# Design review: a nanobody against a Sclerotinia nivalis JmjC protein

The target was a JmjC domain-containing protein from the fungus Sclerotinia nivalis, possibly a single domain of it.

Target sequence: MHYWMEREIYTFTRILLTHALPGSISGWHMNNMGYVTVVLIQGNPGDFKLWPTAETGHLDKERQKEIWLDFGRSGAGWCPPLDVKIMVYELQSGDIMLMMPGAIHTPMTPTPCLLFGMTRP

Starting nanobody: QVQLAESGGGLVQPGGSLRLSCSASGGTFEIIYMGWYRQAPGKQRELVASIILIDGDRTNYADSVKGRFTISRDNVEKRVYLEMNNLKPEDTAVYYCNAFDIMGGYWGQGTQVTVSS

Structure prediction before any mutation:
């Protein structure tokens, strides 16, 4: 079970505030195209988050397009094909991550934390 | 679908030792994370120890158990263990196993650990 709580601010920079329960997974999704997302994890010392990300850079451009179309049609039920590499990043409390536009990812929450996300043009 | 089963809980005197086991069965994807959590009466569930099972094992421990508890896995049997040494009354709780694969998160039903003189 997982859920997100988001809050939008009426500016050119979007601020995303999410809260996730321990043992939850967000499901595969993609942020807005054309924006780099800055992600900050806030929690107690020792708190961390896992960040599985679909890597397709090793595949040719035709295959990459197929995967993106398949994701767009499948949505939250998307299952990564076998030729997609899954990279799992570990984010500690206080870490900042830059996430490139179009990254397909599914955050996982071993410890209670708040996630602050800001979108930059 | 992944099912988790914990075992190894029980009653032990202060300074004693226990070994908890969590076995994972079912599911179509490899488990990438397993964690031991505990919940004492009136308290929130807290992470005790965890192991990330990709690109070599990476372990993490709560400060209250560092040096006393060790998480490990059995490559032959698909199990994760929590070795608990020098147990204290403060370690009394229900211990839960948690696991992720890339499609979901899963919990066991818990095993009681009681440290009492």

The site was largely nonpolar, combining target strand residues, including F48, L50, I86, V88 and the acidic E90, with loops around G23–W28, C79 and M108–T111. Numbering runs sequentially along each chain, without an antibody scheme. All structures were modelled and all binding effects predicted from them, not measured.

## 1. F100→I

In the starting design, F100 of CDR3 lay against target G23, L50, M108, T109 and P110. Weaker binding was computed for F100→I, and the change was dropped. Isoleucine kept G23 and M108 and added I25, but no longer reached the others, suggesting that its shorter, β-branched shape fitted less well.

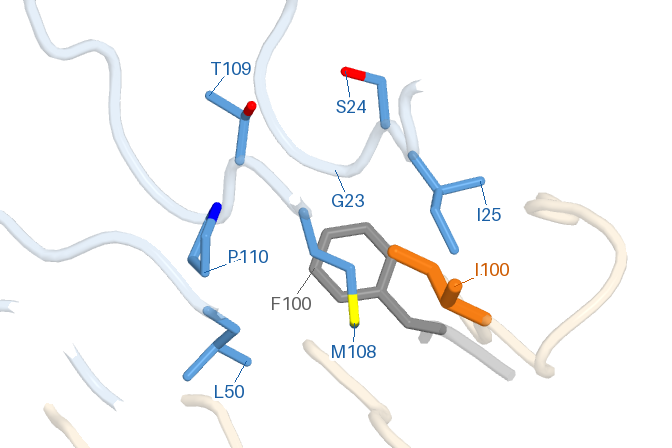
F100→I, with the old side chain in gray, the new in orange, and target residues including G23, M108 and P110 in blue. Each close-up shows one of several predicted models, with close polar atoms joined by dashes; the text counts only contacts that most of the models share.

## 2. F29→N + I32→M

In CDR1, F29 rested on target C79 and I32 on target M108. The pair of changes was flagged for a possible affinity loss and set aside. N29 found no stable partner, and M32 only grazed target I86. Lost nonpolar packing probably mattered, though neither change was tested alone.

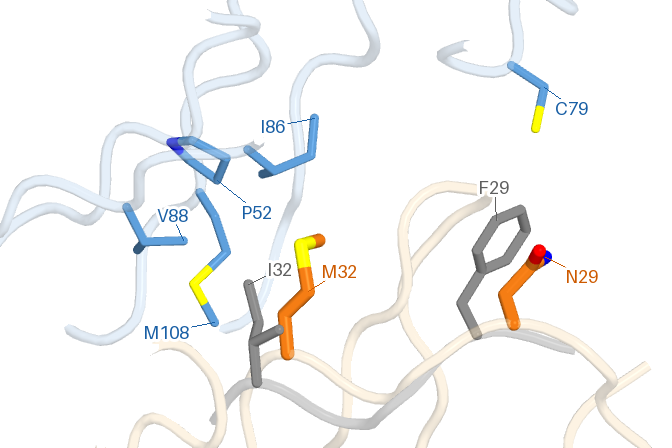
F29→N + I32→M near target C79, I86 and M108.

## 3. G105→V

G105 in CDR3 made only glancing contact with target G23 and I25. Following G105→V, predicted binding was essentially unaltered, so the starting design remained the current lead. Valine settled against I25, and binder M103 met target C79, but the extra packing brought no evident benefit.

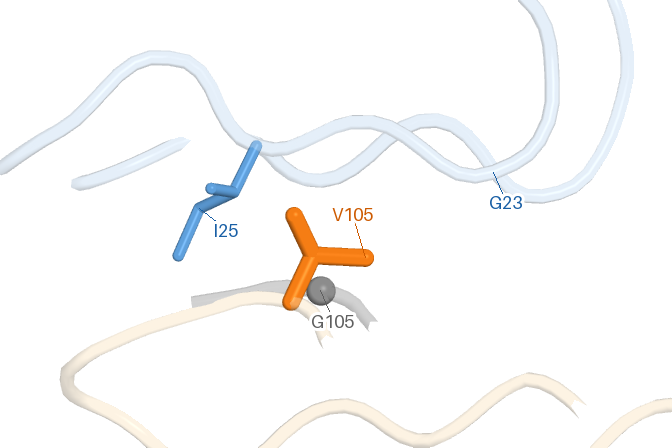
G105→V beside target G23 and I25.

## 4. Y33→F + I52→L

Y33 in CDR1 contacted target F48, L50 and P110, while I52 in CDR2 touched target L50 and E90. Compared with the current lead, this candidate was predicted to bind better, and both changes were carried forward.

F33 kept the tyrosine's partners, while L52 held L50 and exchanged E90 for target R7. Binder F100 traded target L50, T109 and P110 for S24 and I25. Removing a hydroxyl may have suited this nonpolar patch, but its effect could not be separated from the leucine's.

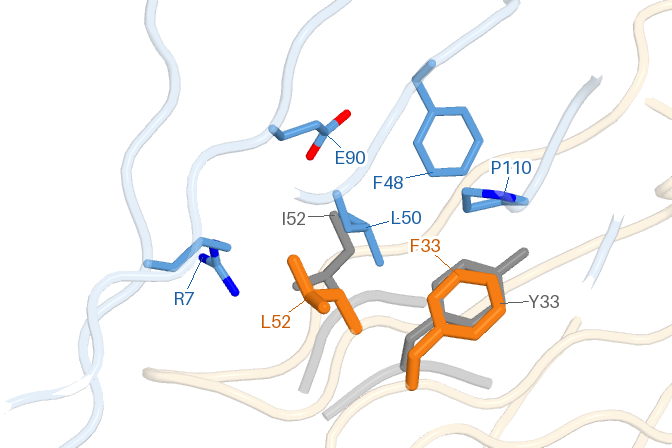
Y33→F + I52→L among target R7, F48, L50, E90 and P110.

## 5. D101→V

D101 in CDR3 only brushed target I25 and M108. Swapped into the current lead, D101→V impaired predicted binding and was not kept. Valine touched the same residues just as lightly. Elsewhere, binder F29 lost target C79, while binder I32 and I102 gained packing on target V88 and W28, respectively. These mixed shifts did not clearly explain the result.

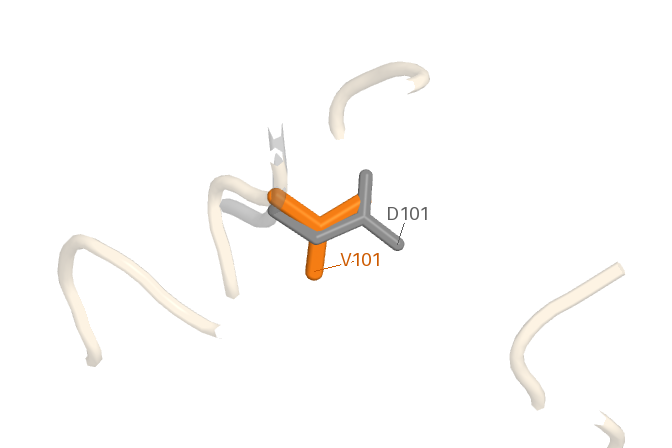
D101→V, with no target residue close enough to be drawn.

## 6. F100→L

In the current lead, F100 sat against target G23, S24, I25 and M108. Tighter binding was computed for F100→L, and this candidate became the current lead. Leucine retained S24 and M108, while binder N98 gained packing and a hydrogen bond to the G23 backbone, and binder I102 packed against target W28. A smaller nonpolar side chain may have let the neighbouring CDR3 residues seat more closely.

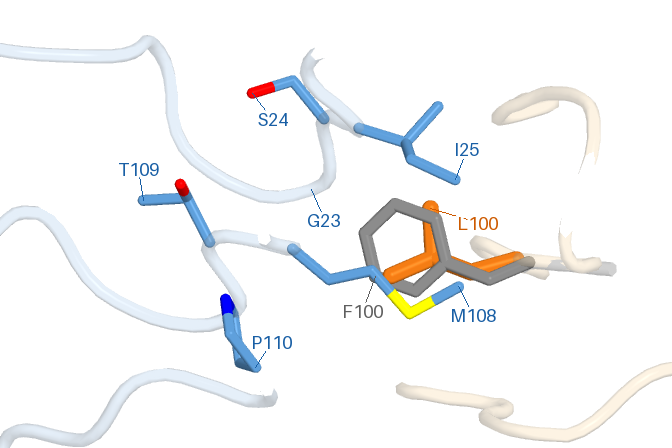
F100→L near target G23, S24, I25 and M108.

## 7. L100→K

Binder L100 contacted target S24 and M108. L100→K was flagged for a possible large affinity loss, and leucine stayed. Lysine reached target I25 and M108, but binder N98 lost its hold on target G23, and binder I102 its packing on target W28. Placing a charge among nonpolar side chains, with no acidic partner, was probably costly.

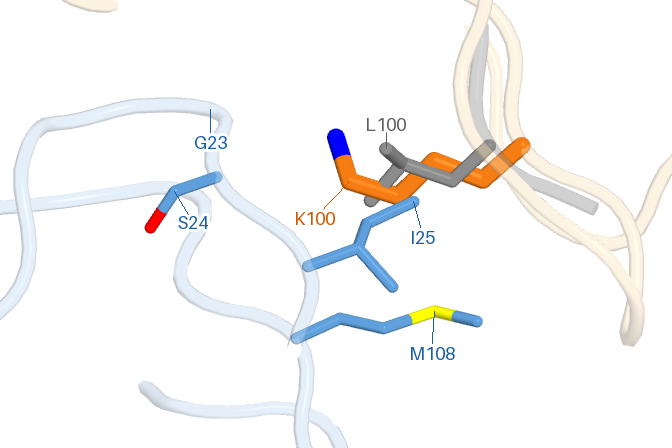
L100→K beside target G23, S24, I25 and M108.

## 8. I54→L + N98→L

I54 in CDR2 leaned on target V88, and N98 in CDR3 hydrogen-bonded to the backbone of target G23. Following these changes, predicted binding was sharply reduced, and neither was kept. L54 still met V88, whereas L98 scarcely reached G23 and binder W107 lost its contact there. Leucine's side chain cannot hydrogen-bond, making position 98 the likelier cause, although it was not isolated.

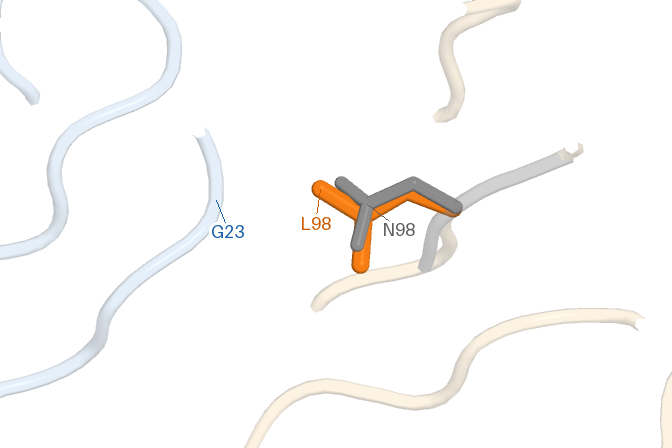
N98→L beside target G23.

## 9. F33→L

Binder F33 lay against target F48, L50 and P110. The F33→L candidate was predicted to bind about as well as the current lead, which kept its phenylalanine. Leucine held L50 and P110 but gave up F48, which binder N60 now touched. An aromatic ring therefore seemed dispensable here.

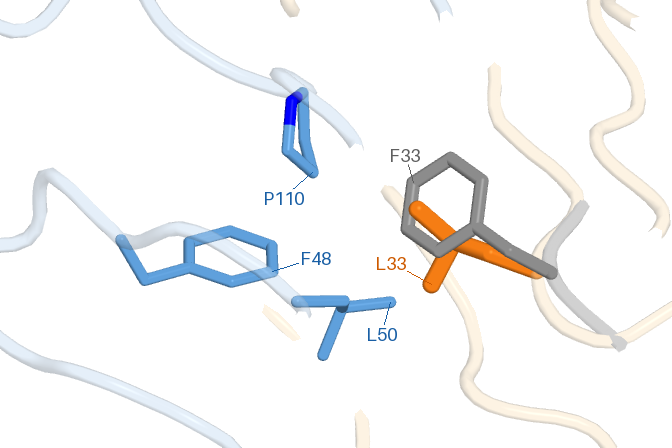
F33→L among target F48, L50 and P110.

## 10. L52→R + G105→L

Binder L52 rested on target L50, and binder G105 skimmed target I25. Introduced into the current lead, these changes severely impaired modelled binding and were discarded.

R52 formed a salt bridge with target E90 and a hydrogen bond to the backbone of target V88, while L105 covered target S24, I25 and M108. However, binder N98 lost target G23, and binder L100 lost S24. The bulkier residues may have displaced more useful interactions than they added, and either could have been responsible.

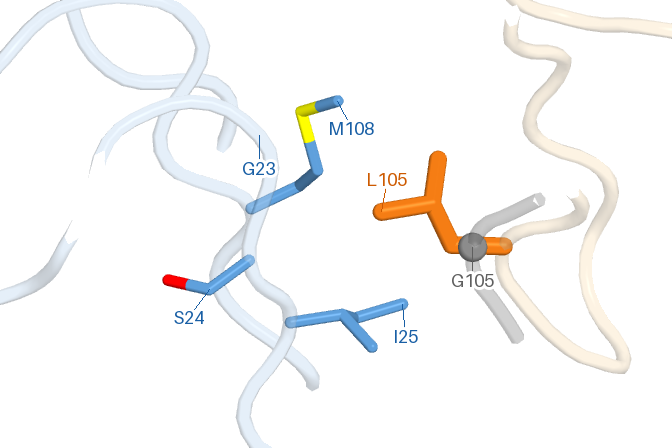
G105→L near target G23, S24, I25 and M108.

## 11. I32→W + I102→D

Binder I32 contacted target V88 and M108. I102 in CDR3 packed against target W28 and I86, and its backbone hydrogen-bonded to W28. Much weaker binding was computed for the pair, so the current lead stood. The candidate could not be placed reliably on the target, leaving its contacts unknown. Tryptophan may have been too bulky, or aspartate poorly suited to nonpolar neighbours.

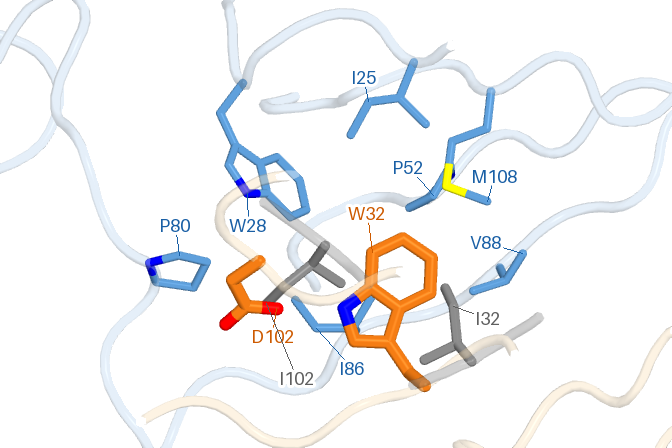
I32→W + I102→D with target residues including W28, I86, V88 and M108.

## 12. E30→R

E30 in CDR1 had no consistent contact with the target. E30→R was flagged for a possible affinity gain and joined the current lead. Arginine hydrogen-bonded to the backbone of target I86, and binder L100 added contact with target G23. Arginine is long and, unlike glutamate, can donate a hydrogen bond to a backbone carbonyl, which plausibly explained the gain.

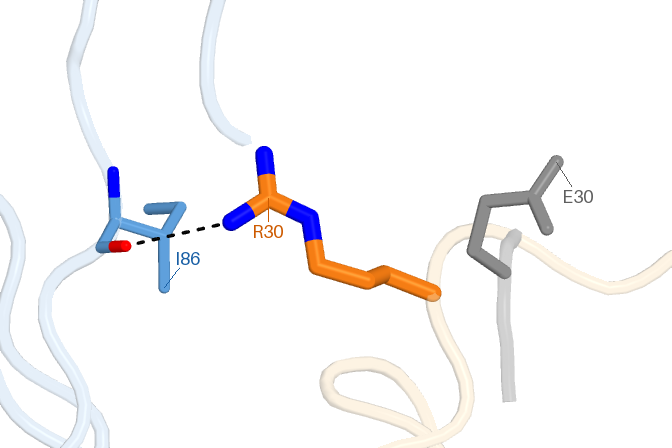
E30→R beside target I86.

## 13. L100→F

Binder L100 now touched target G23, S24 and M108, and this change restored the starting residue. Against the current lead, predicted binding was judged far worse, so leucine remained. The ring traded S24 for target T109 and P110, while the hydrogen bonds from binder N98 to target G23 and binder R30 to target I86 disappeared. As candidate 6 had suggested, the ring's bulk probably hindered close seating.

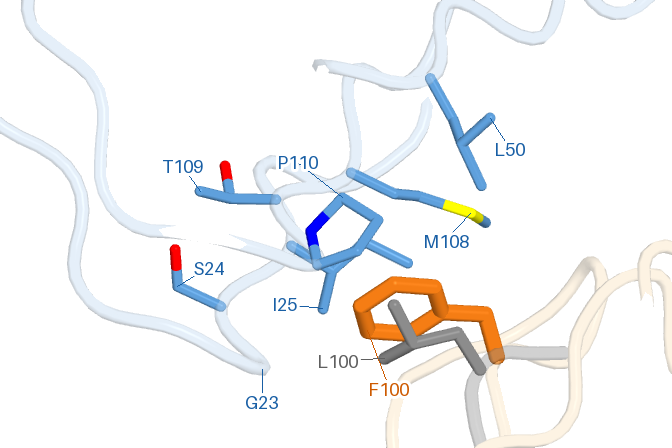
L100→F near target G23, M108, T109 and P110.

## 14. L100→P + G104→D

In CDR3, L100 lay on target G23, S24 and M108, and G104 grazed target I25. The pair was flagged for a possible large affinity loss and dropped. The nanobody shifted, leaving both new residues only lightly in contact. Binder F29 and I32 lost target C79 and V88, respectively, and binder R30 switched its hydrogen bond from target I86 to P81. Proline's rigidity or the replacement of a flexible glycine may have reshaped CDR3.

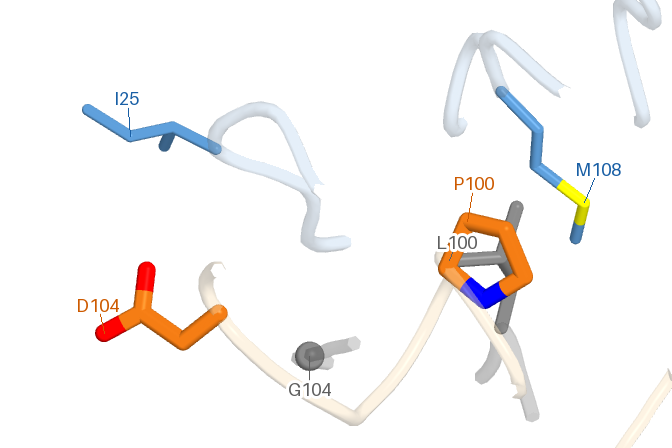
L100→P + G104→D near target I25 and M108, with the old binder laid onto the new pose.

## 15. L100→N

This change put a polar side chain of similar size where binder L100 met target G23, S24 and M108. In the current lead, it greatly impaired predicted binding and was rejected. Asparagine kept only M108, while binder R30 and I102 lost target I86 and binder I32 lost target V88. Leucine's nonpolar character apparently mattered along with its size.

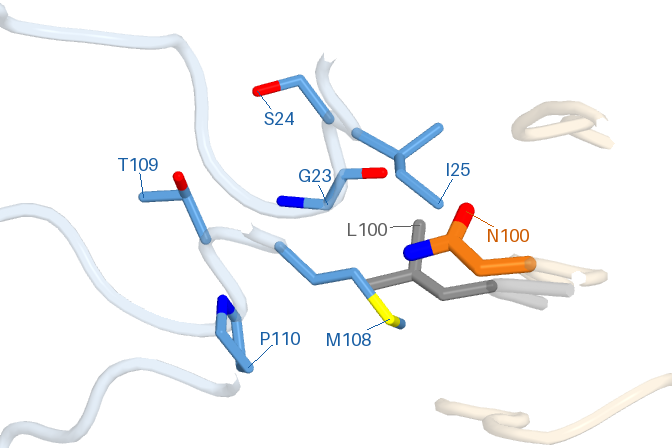
L100→N near target G23, S24 and M108.

## 16. I32→F + L52→F

Binder I32 sat against target V88 and M108, and binder L52 against target F48 and L50. Much weaker binding was computed for the pair, and neither change was kept. F32 added target P52, and F52 exchanged F48 for V88. Binder R30 and N98 lost their hydrogen bonds to the target backbone, and binder F29 left target C79. One or both rings may have wedged the surfaces apart.

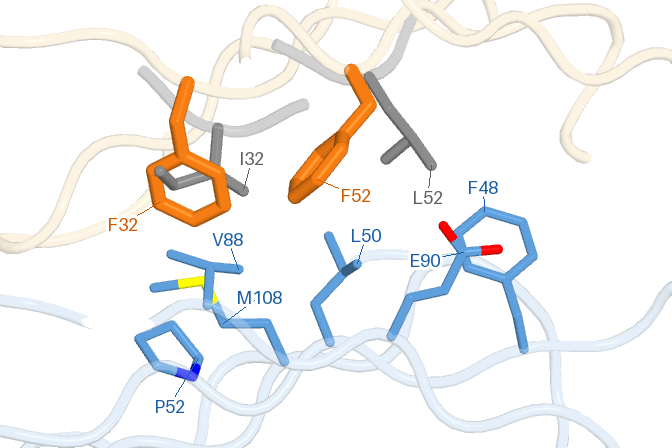
I32→F + L52→F among target F48, L50, P52, V88 and M108.

## The resulting design and what the target favored

The best design was candidate 12, carrying E30→R + Y33→F + I52→L + F100→L. It was predicted to bind far better than the starting nanobody, with a confidently modelled interface.

Final nanobody: QVQLAESGGGLVQPGGSLRLSCSASGGTFRIIFMGWYRQAPGKQRELVASILLIDGDRTNYADSVKGRFTISRDNVEKRVYLEMNNLKPEDTAVYYCNALDIMGGYWGQGTQVTVSS

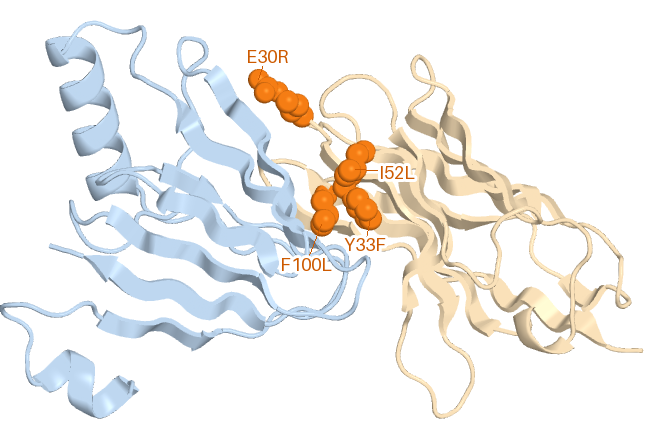
The whole final complex, with the target in pale blue, the binder in pale orange and side chains that differ from the start as orange spheres.

The predictions favored a nonpolar core of moderate bulk. Binder position 100, facing target G23, S24 and M108, was the clearest case: leucine outperformed phenylalanine, lysine and asparagine, while isoleucine trailed phenylalanine in the starting design. Position 33 accepted phenylalanine or leucine against target L50 and P110. The binder's aliphatic I32, L52, I54 and I102 covered target W28, F48, L50, I86, V88 and M108, though these positions were changed only in pairs.

Around that core, the predictions favored hydrogen-bond donors reaching the target backbone: arginine at binder position 30 for I86, and asparagine at 98 for G23. Binder Y37 bonded to the backbone of target P110 and binder R58 formed a salt bridge with target E90, but neither was varied. Binder F29 and M103 added packing on target C79.

The predictions argued against polar, charged or aromatic residues at position 100 and, less certainly, large rings at 32 and bulky residues at 52. Added contact was generally a poor trade when it cost the hydrogen bond to target G23 or I86.